Substitutions in a minibinder directed at an Ogr/Delta-type zinc finger protein

The target was a zinc finger Ogr/Delta-type domain-containing protein from Eubacteriales: MTILKKRKTRAQRSRPFRCPHCGAAMILRPAAEIYRDCQNDRKLYVCHNYPACNTYVAAHPGTNQPMGVPANGDLRNLRIQAHRKFDRIWQTGIMTRENAYRWFADSFGLSLKDAHIGMCSEYRCKELIRLCDEVLARNHRVA

The starting design was a helical minibinder of 80 residues: NKEERKYFLSLLKERFKSPSLKKEVKEVNDKKLESFFEKIVNNPNEKIDTEILAELMEKYKKFPEIQQFLEDAYEFLEIF

The site had two main parts. Target loops bearing Y35, D37, R42, H60 and M67 met chiefly the binder's first two helices. A helical surface of the target, where I80 and H83 lay among the charged R76, R79, R84, D87 and R88, met binder helices 4 and 5.

Nothing was assayed; all structures and effects on binding were computed predictions. Each mutant was built on and compared with the reference, meaning the best design up to that point.

The first mutant was M57L, and its predicted binding was greatly enhanced. In binder helix 4, methionine had rested against target I80, whereas leucine touched both I80 and target N77. The shorter, branched side chain probably fitted this surface better. Salt bridges also appeared from binder E14 and E58 to target R42 and R84, respectively. M57L was carried forward.

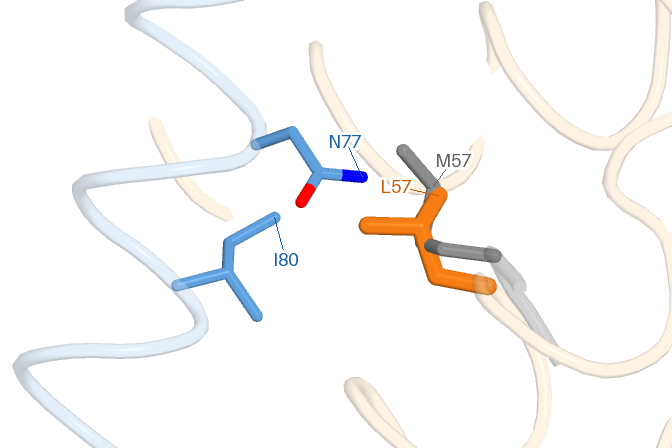
M57L beside target N77 and I80, with the old side chain in gray, the new one in orange and target residues in blue. Throughout, dashed lines are the polar contacts of just the one model drawn; some don't hold up in repeat predictions, and the text doesn't count them.

With V41L/Q68D/F80N, the modelled hold on the target was far looser. Binder Q68 had lain against target Y35 and binder F80 against target M67, while binder V41 had no stable partner. The mutant could not be placed reliably. Smaller polar side chains may have sacrificed packing, but no single substitution could be blamed.

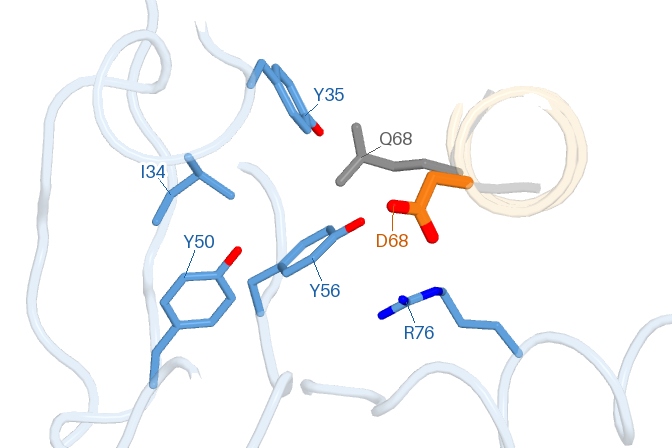
Q68D with target Y35, Y56 and R76 among the surrounding residues.

Predicted affinity for E78L was severely compromised. The glutamate, late in binder helix 5, had leaned on target H83 and G118. No dependable complex emerged with leucine in this background, so the contacts left the loss unexplained.

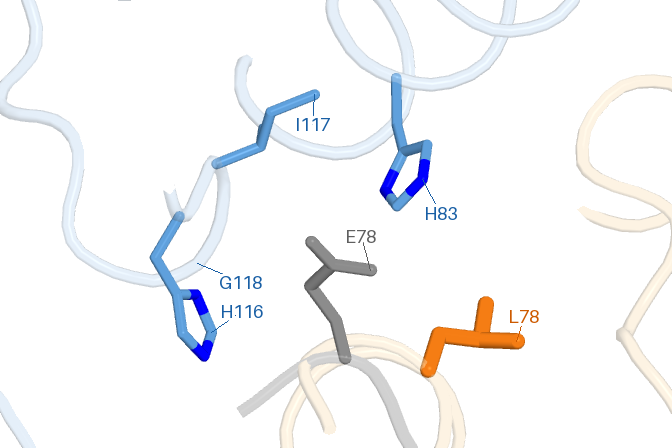
E78L near target H83, H116, I117 and G118.

For Y7F/E14A/E78L, the computed strength of binding shrank sharply. Binder Y7 had touched target R42, P61 and M67, and binder E14 had formed a hydrogen bond to the target Q39 backbone and a salt bridge with target R42. The new binding mode was uncertain. Because E78L alone had already done comparable harm, the result said little about the other two substitutions.

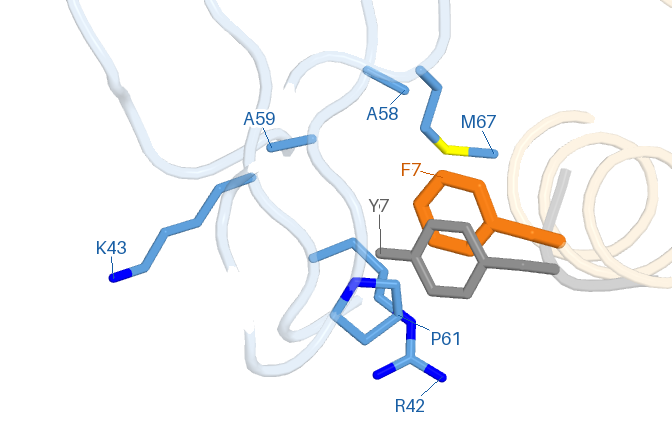
Y7F near target R42, A58, P61 and M67.

With S20E, predicted binding went down steeply. The serine in binder helix 2 had hydrogen-bonded to target D37 through both backbone and side chain. The mutant had no well-defined position on the target, but replacing a small hydrogen-bond donor with a carboxylate beside an aspartate plausibly introduced repulsion.

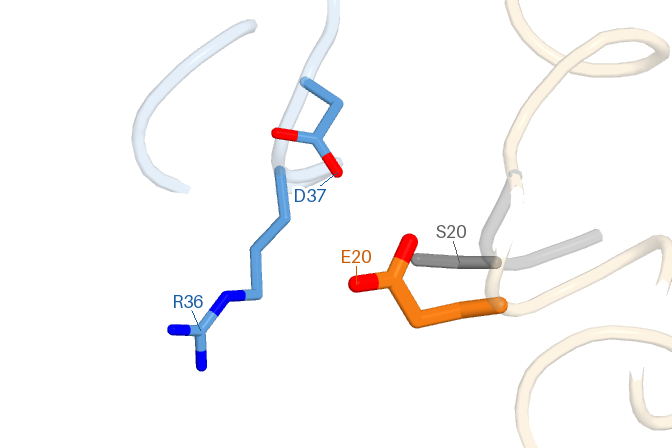
S20E beside target R36 and D37.

Modelled binding by R15M trailed far behind that of the reference. Both side chains lay against target Y35, so the direct contact did not account for the drop. Elsewhere, binder E14 lost touch with target C38 and binder L57 with target N77, although binder K47 gained a salt bridge to target D87.

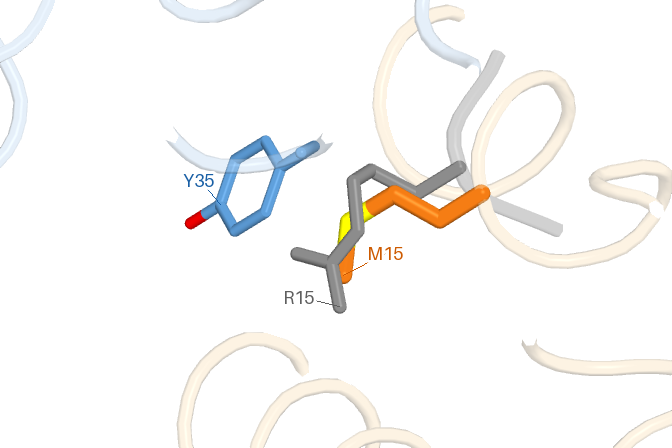
R15M beside target Y35.

When E71F was examined, predicted binding was strongly enhanced. The glutamate in binder helix 5 had packed and paired with target R76. Phenylalanine spread across target G73, R76, N77 and I80, while binder E75 took over the salt bridge to R76 and binder Y74 gained a hydrogen bond to the target G118 backbone. The ring apparently added buried surface without leaving the arginine unpaired, outweighing some contacts lost by binder helix 1. The reference now carried M57L/E71F.

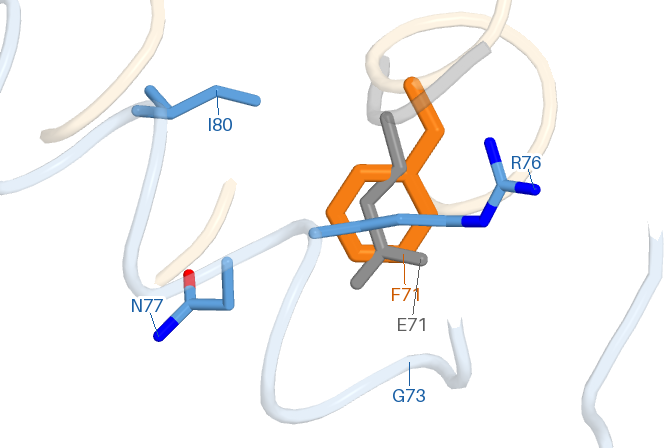
E71F against target G73, R76, N77 and I80.

The change T50K/E51Q/F80M left the computed hold much looser, with no trustworthy arrangement of the complex. Binder T50 had hydrogen-bonded to target D87, binder E51 had paired with target R84 and R88, and binder F80 had touched target M67. Adding a lysine and removing an acid near these arginines was probably unfavorable, although the substitutions were not tested separately.

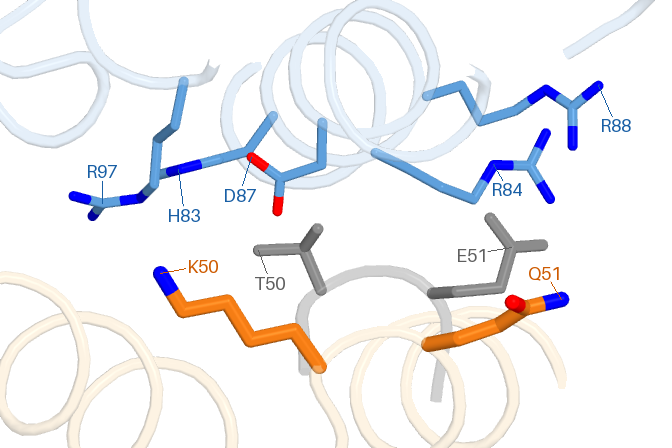
T50K and E51Q near target H83, R84, D87 and R88.

Expected affinity for E75A was heavily compromised. Alanine gave up the salt bridge to target R76 and found no lasting contact of its own. A new hydrogen bond from binder E78 to the target I117 backbone did not compensate, suggesting that the charge pair mattered.

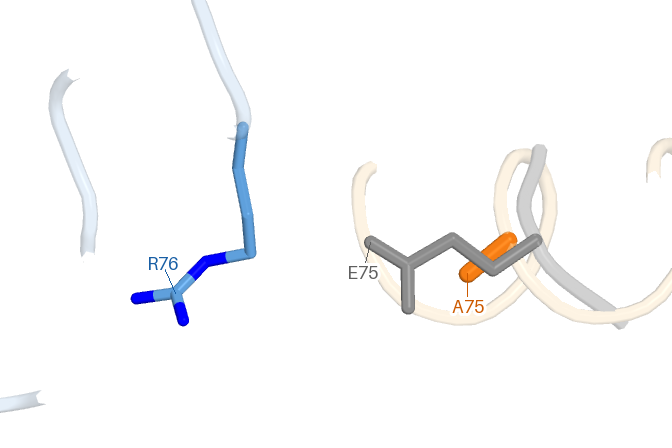
E75A beside target R76.

For E14T, the predicted strength of binding persisted at about the same level. The glutamate in binder helix 1 had packed against and hydrogen-bonded to target Q39 and N40, whereas threonine only grazed Q39. Those bonds may have been worth little, or were offset as binder E4 reached target P61 and binder D72 paired with target R42. The substitution was not retained.

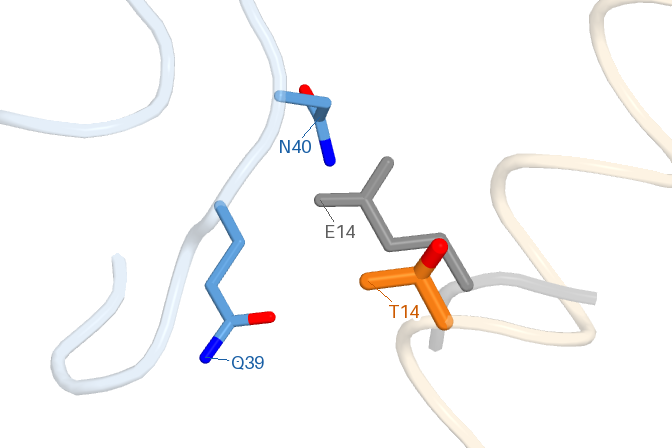
E14T beside target Q39 and N40.

With E14S, modelled binding stayed roughly where it was. Serine made no persistent target contact, while binder E4 again met target P61 and binder Y7 hydrogen-bonded to target D41. The glutamate's loop contacts thus seemed dispensable, though the reference kept E14.

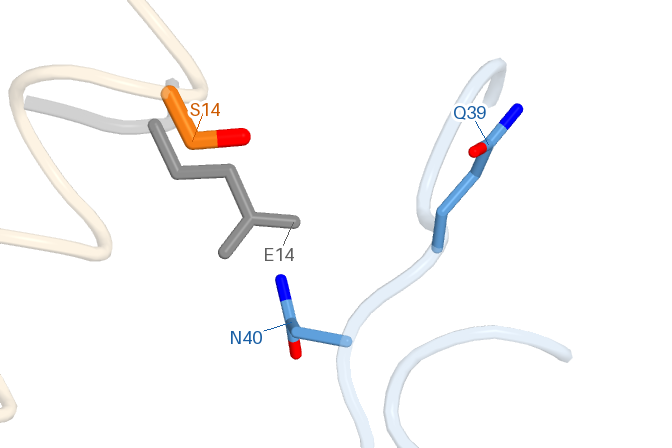
E14S with target Q39 and N40.

Predicted binding by A54N fell far short of the reference. The alanine in binder helix 4 had sat against target R84, but asparagine merely brushed target I80 and R84. Binder K47 also lost its packing with target W90, and binder E51 its salt bridge to target R88. The larger polar group may have kept the helix from seating closely.

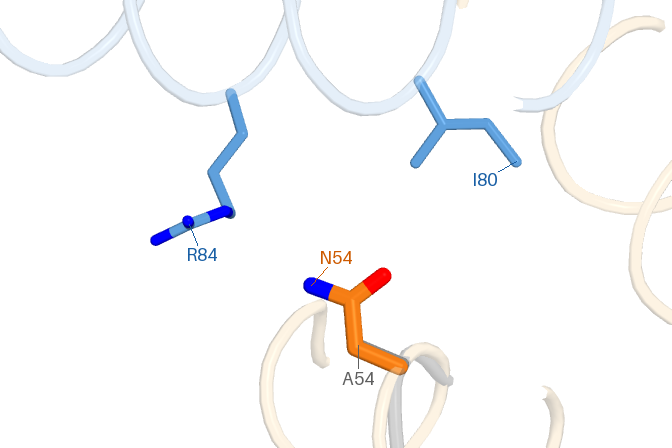
A54N near target I80 and R84, with the old binder laid onto the new pose.

F80Y was examined next, and computed binding was essentially unaffected. The binder's terminal ring still lay on target M67, and tyrosine added a hydrogen bond to that residue's backbone. Such a bond can yield little when it merely replaces one to water. The reference was unchanged.

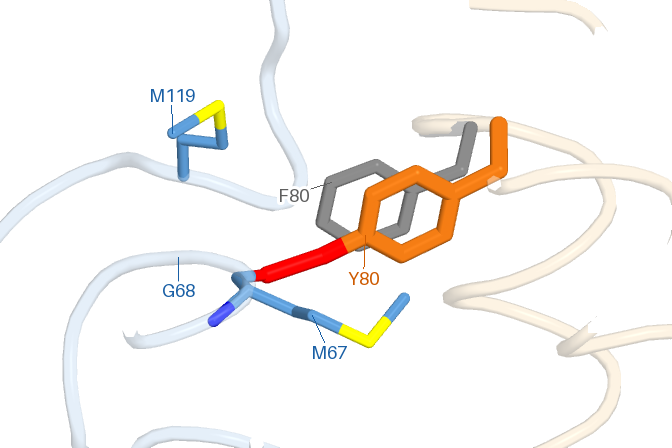
F80Y near target M67, G68 and M119.

The change F71V made the predicted hold far looser. Valine kept contact with target R76 but no longer reached target G73, N77 or I80. Hydrophobic character alone therefore appeared insufficient at a position that seemed to need the breadth of a ring.

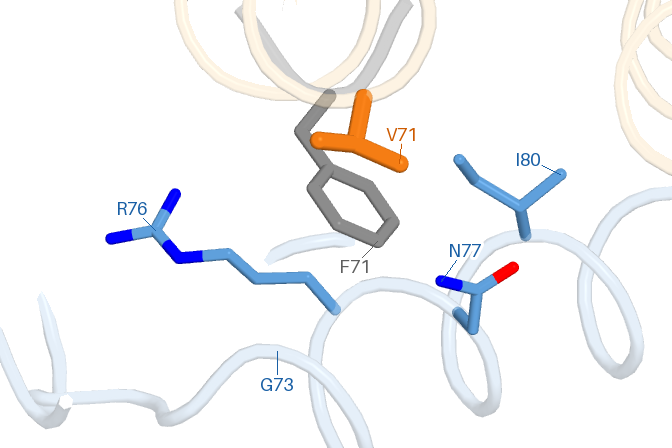
F71V with target G73, R76, N77 and I80.

Modelled affinity for E75N was compromised. The salt bridge to target R76 disappeared, and binder helix 1 gained some contacts and lost others. The penalty was milder than with alanine, but a neutral amide apparently could not replace the negative charge.

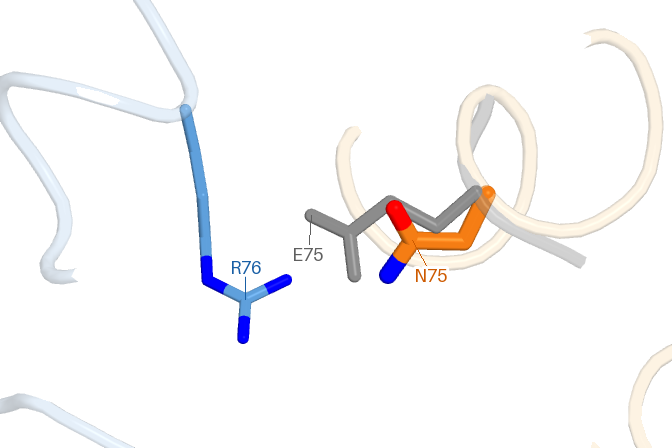
E75N beside target R76.

For Q68E/F71Y/Y74L, the expected strength of binding shrank greatly, and no reliable placement was found. Binder Q68 had touched target Y35 and hydrogen-bonded to target Y56. Binder F71 and Y74 had both covered target I80, with Y74 also hydrogen-bonding to target H83 and the G118 backbone. With all three helix 5 positions altered together, the cause could not be assigned.

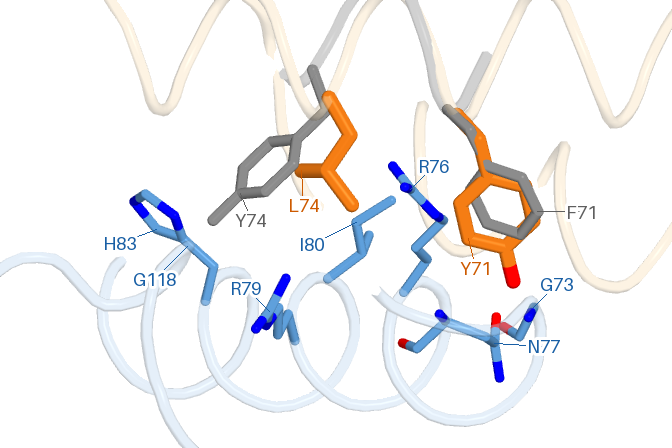
Y74L and F71Y near target R76, I80, H83 and G118, with the mutant laid onto the earlier design's pose.

With E4D/Y74H/E78L, predicted binding went up. Binder D4 kept the contact with target M67 and added a hydrogen bond to target H60. Binder H74 preserved the hydrogen bond to target H83 and lay against target R79 and I80, but released target G118. Where binder E78 had only skimmed target H83, leucine settled on target H116, I117 and G118, and its backbone hydrogen-bonded to H116. Since E78L had been harmful alongside Y74, the smaller histidine may have made room for it. Those earlier mutants also lacked F71 and D4, however, so the source of the gain was not isolated. All three substitutions were kept.

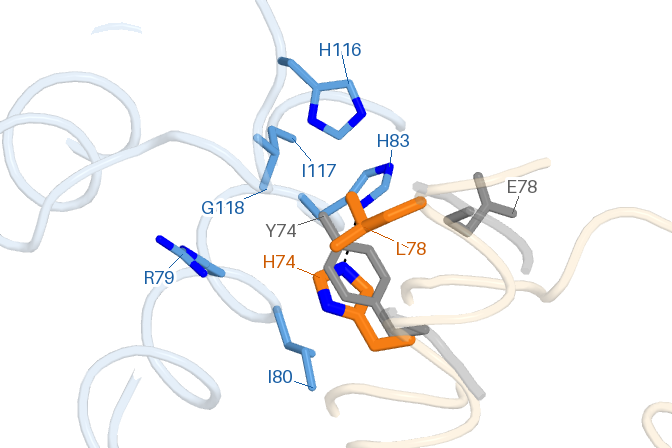
Y74H and E78L with target R79, I80, H83, H116, I117 and G118.

The best design overall, predicted to bind far better than the start, was E4D/M57L/E71F/Y74H/E78L: NKEDRKYFLSLLKERFKSPSLKKEVKEVNDKKLESFFEKIVNNPNEKIDTEILAELLEKYKKFPEIQQFLFDAHEFLLIF

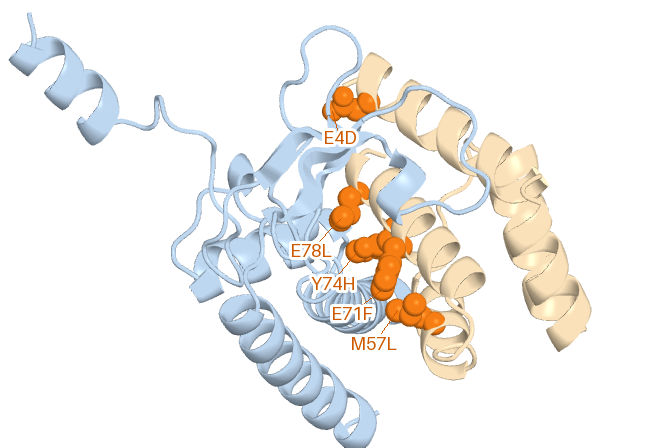
The whole final complex, with the target in pale blue, the binder in pale orange and side chains that differ from the start as orange spheres.

Overall, the predictions favored close nonpolar coverage around target N77 and I80, supplied by leucine at binder position 57 and phenylalanine at 71, together with an acid at 75 for target R76. They favored small side chains at binder positions 54 and 20: alanine against target R84 and serine bonding to target D37. Leucine at binder position 78, facing target H116 to G118, was favored only in the design that also had D4, F71 and H74. Retaining binder R15 was preferred for unclear reasons, while support for binder T50, E51 and Q68 came only from combined substitutions. Binder position 14 accepted small polar residues, and position 80 either phenylalanine or tyrosine. The predictions argued against shrinking binder residue 71 to valine, neutralizing 75, putting a larger polar group at 54, or placing an acid at 20.